Side-chain replacements in an antibody Fv directed at a DUF4440 domain-containing protein

A site that mixes nonpolar side chains with exposed carboxylates poses two chemical problems at once: a binder must cover the oily surface without stripping the acids of water and leaving them unpaired. The target here, a DUF4440 domain-containing protein from Alphaproteobacteria, presented such a site. All structures and outcomes below were computed, and none was tested by experiment.

Target sequence: MAFEHHWKTERSFWLDGPEVCESHLAEAACMVFPAPVGILTGTAINESLAEAPRWSEVEFDEESETVSQDTVVLAYRATGQSGDDDPYTAYCSTTYVREGDAWKLLSHQQTPV

Starting design: VH: EVQLVQSGAEVKKPGESLKISCKGSGYTSTVYLLGWVRQMPGKGLEWMGDINPQNSITYYSEKFKVQVTISADKSISTAYLQWSSLKASDTAMYYCARFVVVRGYPIDYWGQGTLVTVSS VL: DIVMTQTPLSLSVTPGQPASISCRSSQSVLPSFFGNNLHWYLQKPGQSPQLLIYEVSKRFEGVPDRFSGSGSGTDFTLKISRVEAEDVGVYYCMQSLGVIVTFGQGTKVEIK

Binder residues are marked HC (heavy chain) or LC (light chain) and numbered sequentially along each chain, not by an antibody scheme; unmarked residues belong to the target. In the starting model, LC F33 and LC F34 of CDR-L1 lay against a largely nonpolar patch that included target W14, F33, V37, L49 and W55. CDR-H3 met target P36, V37, S48 and E51, and CDR-H1 reached E47. Each round made one replacement in the working design, meaning the best design up to that point, and was judged against it.

1. LC L30Q was likely a large setback for predicted binding. In CDR-L1, the leucine had rested against D86 in a target loop. With glutamine, the binder could not be placed reliably on the target, so the new contacts were unknown. A branched nonpolar side chain may have supported this part of CDR-L1 better than a flexible amide did. The leucine was kept.

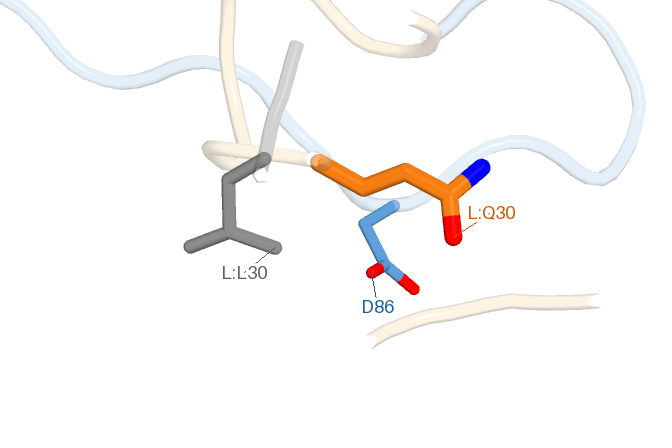
LC L30Q near target D86, with the variant overlaid on the earlier design's pose, the old side chain in gray, the new one in orange and the target in blue. Each close-up shows one of several predicted models, with close polar atoms joined by dashes; the description keeps to bonds found in a majority of the models.

2. With HC V101L, the predicted affinity was raised relative to the working design. Both side chains lay against target P36 and V37 from their position in CDR-H3. Elsewhere, HC T30 gained a backbone hydrogen bond to E47, while LC F33 lost its contact with A52. Leucine reaches one carbon further than valine and plausibly fitted this nonpolar loop more closely. The replacement was carried forward.

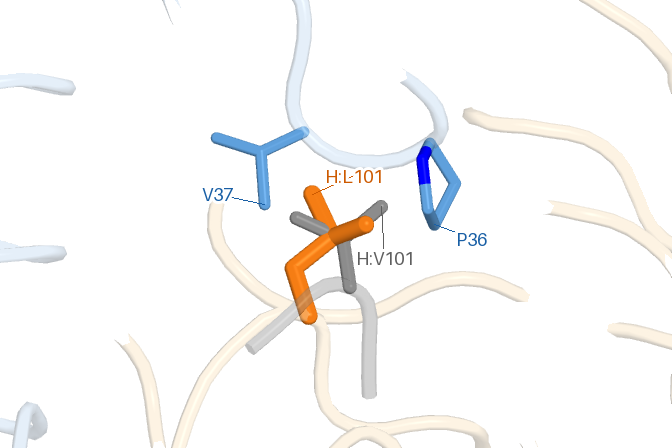
HC V101L with target P36 and V37.

3. Given LC G98Q, modelled binding stayed about level. The CDR-L3 glycine had only grazed target A35 and P36, and the glutamine formed no lasting contact. Its amide apparently found no partner beside these nonpolar residues, so the added length brought no added interface. The glycine was retained.

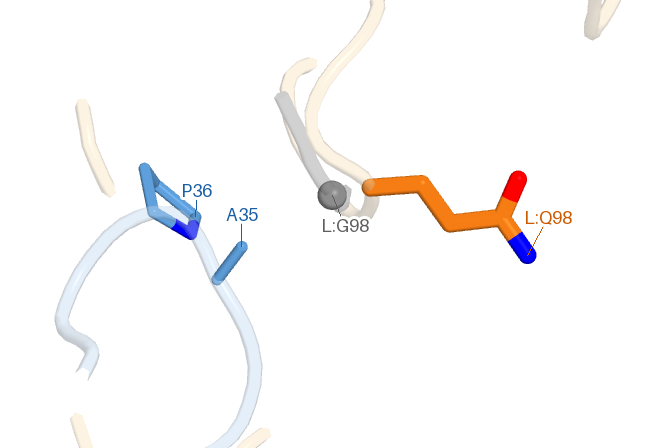
LC G98Q with target A35 and P36.

4. HC S29T was likely a wash for predicted binding. The CDR-H1 serine had formed a hydrogen bond to E47 on a target helix, whereas threonine, despite keeping a hydroxyl, merely brushed that residue. The bond seemed to be worth little, as is common where water can take over as the partner. The working design was unchanged.

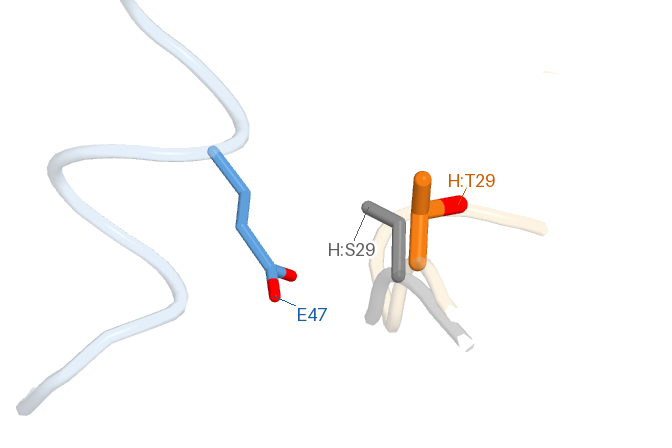
HC S29T with target E47.

5. With HC T30V, the computed affinity was neither clearly raised nor lowered. This CDR-H1 threonine had hydrogen bonded to target E47 through both side chain and backbone. Valine, similar in shape but lacking the hydroxyl, kept the backbone bond and settled against A44 and E47. In addition, LC F33 picked up target F13, and LC F34 picked up L49. The added packing may have offset the lost polar contact. The replacement was not adopted.

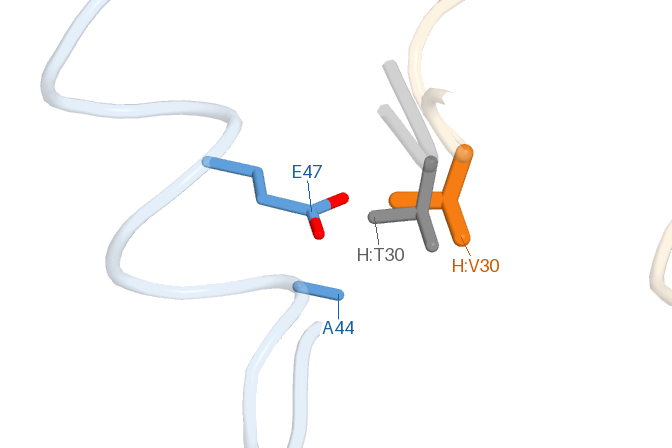
HC T30V with target A44 and E47.

6. Given HC Y105R, predicted binding rose. In CDR-H3, the arginine leaned on target P36 as the tyrosine had. The differences appeared in the other chain, where LC F34 reached L40 and two contacts seen in the starting model returned: LC F34 with L49, and LC L30 with D86. A positive charge may have suited this acidic target, but the arginine formed no salt bridge, and its own contacts did not explain the gain. This variant became the working design.

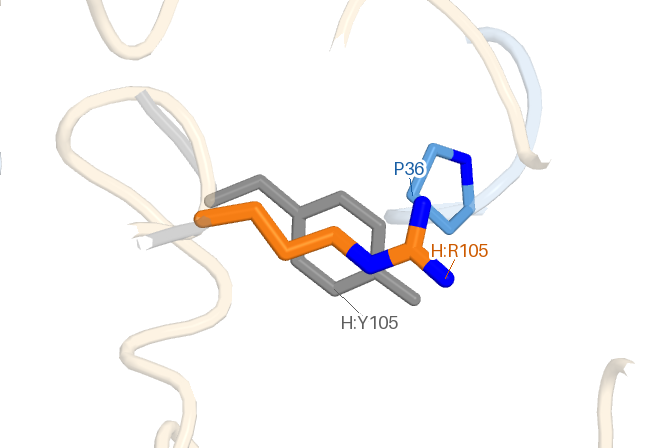
HC Y105R with target P36.

7. LC F34L was likely a severe setback for modelled binding. The CDR-L1 phenylalanine had nestled among target F33, V37, L40, S48, L49 and A52, while leucine made only glancing contact with V37, A52 and P53. Its neighbour, LC F33, left W14 and W55 for P34 and V37. HC L101 also lost P36, although HC V102 gained A52. Hydrophobicity alone was apparently insufficient: the larger, flat ring seemed necessary to fill the space between target loop and helix and to keep the adjacent ring seated. The phenylalanine was kept.

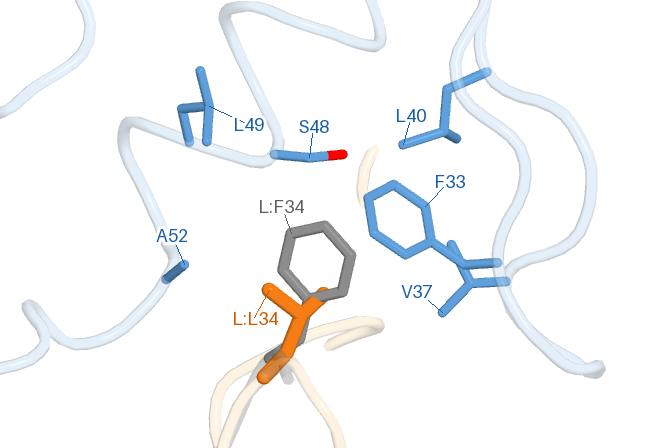
LC F34L with target F33, V37, L40, S48, L49 and A52.

8. With LC S96V, the predicted affinity was sharply lowered. Neither residue at this CDR-L3 position made a persistent contact with the target, yet LC L30 lost D86 and LC F34 lost L40. The effect was presumably indirect. A branched nonpolar group in place of a small hydroxyl could have crowded nearby binder residues and shifted CDR-L1, although the contacts did not establish a cause. The serine stayed.

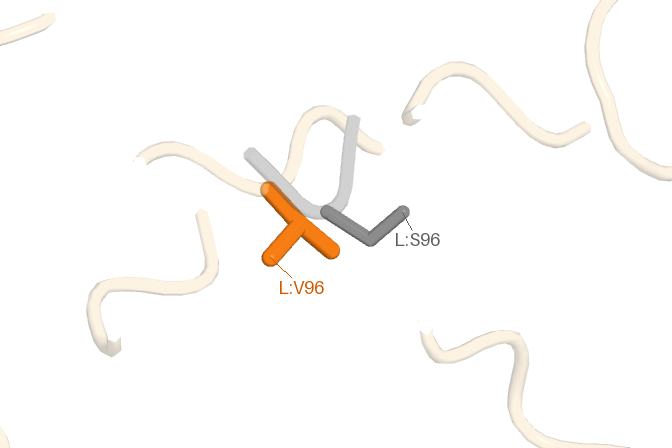
LC S96V, with no target residue near enough to be drawn.

9. Given LC K58L, computed binding dropped. The CDR-L2 lysine had only skimmed target P53, and leucine had no stable contact at all. So faint a contact did not readily account for the loss. Removing a positive charge may have weakened long-range attraction to the acidic target. The replacement was set aside.

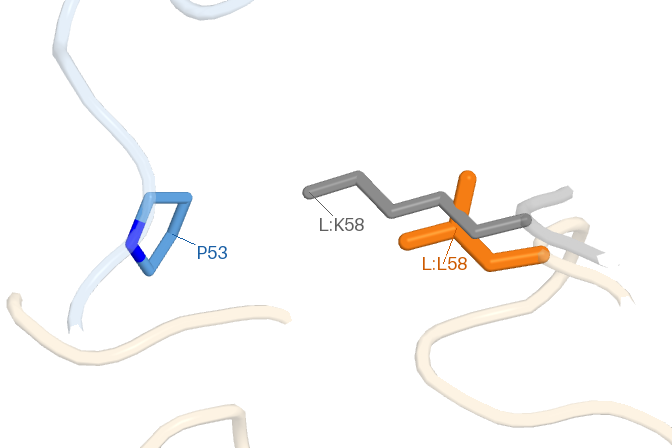
LC K58L with target P53.

10. HC L101K was likely a setback for predicted binding. Leucine had covered both target P36 and V37, but lysine held only V37. The contacts of LC L30 with D86 and of LC F34 with L40 were also lost. Together with round 2, this suggested that the position rewarded branched nonpolar bulk more than length alone, and that a positive charge was unhelpful where the immediate partners were nonpolar. The leucine remained.

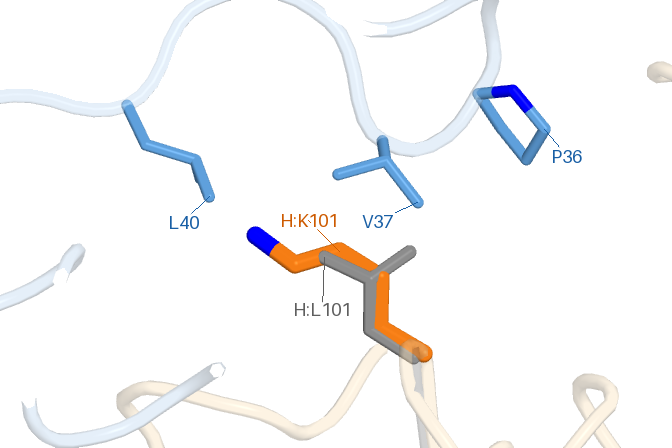
HC L101K with target P36, V37 and L40.

11. With LC P31T, the modelled affinity was greatly lowered. The CDR-L1 proline had sat against target D86. Threonine formed a hydrogen bond to the D86 backbone and touched Y88, but LC F34 came away from L40 and L49. Because proline restricts the backbone, it may have held the loop in a shape that seated the phenylalanine, a role that new local contacts could not make up for. The proline was retained.

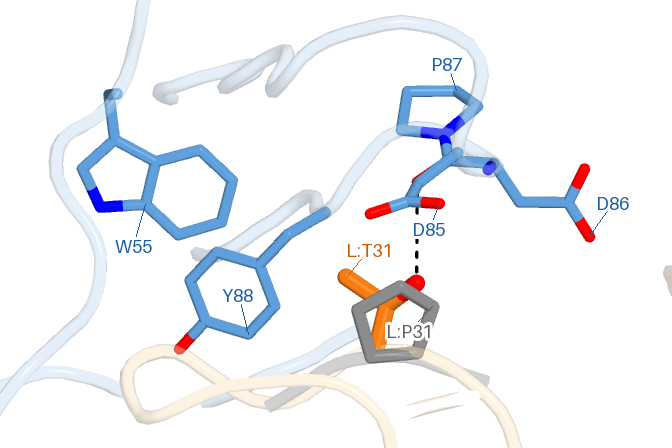
LC P31T with target W55, D85, D86, P87 and Y88.

12. Given LC V29H, predicted binding dropped steeply. The valine had scarcely reached target D86, and histidine made no consistent contact. Further along CDR-L1, however, LC L30 lost D86, and LC F34 lost L40 and L49. A nonpolar residue in this part of the loop often points inward as an anchor, so a larger, more polar ring may have disturbed the loop from beneath. The working design kept its valine.

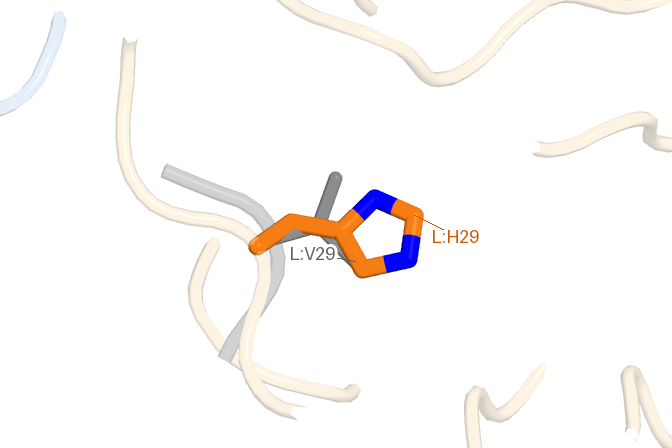
LC V29H, with no target residue near enough to be drawn.

13. HC Y32L was likely neutral for computed binding. The CDR-H1 tyrosine had made marginal contact with target E51, and leucine did not maintain it. In contrast to round 7, an aromatic ring was exchanged for leucine at no evident cost, probably because this ring lay at the rim of the interface. The replacement was not carried forward.

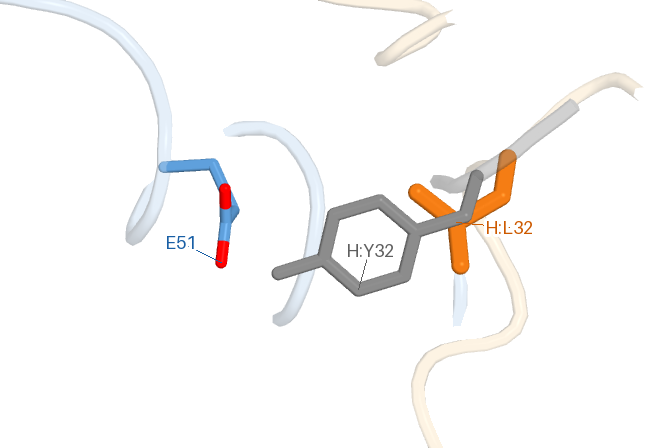
HC Y32L with target E51.

14. With HC V100N, the predicted affinity was raised. The CDR-H3 valine had made no sustained contact with the target, whereas asparagine formed a hydrogen bond to E51. Nearby, HC R103 gained packing against A52 and P53. An amide can donate a hydrogen bond to a carboxylate with little change in bulk from valine, and this link may have helped settle CDR-H3 against the end of the target helix. The replacement was adopted.

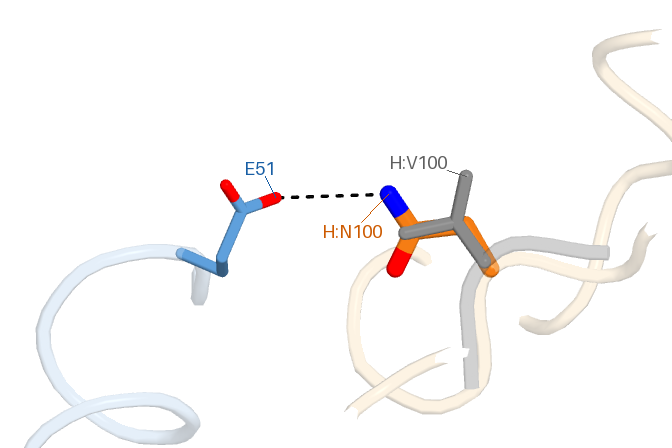
HC V100N with target E51.

The best design overall carried HC V100N/V101L/Y105R with an unaltered light chain. It was predicted to bind far better than the starting design, and its interface was modelled with confidence.

Final design: VH: EVQLVQSGAEVKKPGESLKISCKGSGYTSTVYLLGWVRQMPGKGLEWMGDINPQNSITYYSEKFKVQVTISADKSISTAYLQWSSLKASDTAMYYCARFNLVRGRPIDYWGQGTLVTVSS VL: DIVMTQTPLSLSVTPGQPASISCRSSQSVLPSFFGNNLHWYLQKPGQSPQLLIYEVSKRFEGVPDRFSGSGSGTDFTLKISRVEAEDVGVYYCMQSLGVIVTFGQGTKVEIK

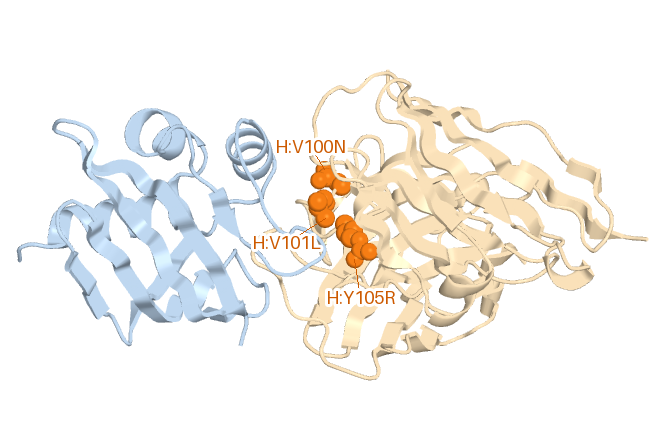
The whole final complex, with the target in pale blue, the binder in pale orange and the side chains that differ from the start as orange spheres.

Against this target, the predictions favoured an aromatic core presented by a well-supported CDR-L1. LC F33 lay against target W14, F33, W55, Y88 and Q110, although it was never itself replaced. LC F34 spanned target F33, V37, L40, S48, L49 and A52, and leucine was a poor substitute for it. The models also preferred aliphatic residues at LC 29 and LC 30, proline at LC 31 and the small serine at LC 96, even where these made little or no contact with the target.

In CDR-H3, the predictions favoured side chains matched to their surroundings: a hydrogen-bonding amide at HC 100 for target E51, leucine at HC 101 for P36 and V37, and arginine over tyrosine at HC 105. The replacements tried at HC 29, HC 30, HC 32 and LC 98 made little difference. The changes to avoid, by these predictions, were shrinking the ring at LC 34, disturbing the residues that appeared to shape CDR-L1, trading the lysine at LC 58 for a nonpolar residue, and placing a charge at HC 101 against the nonpolar target loop.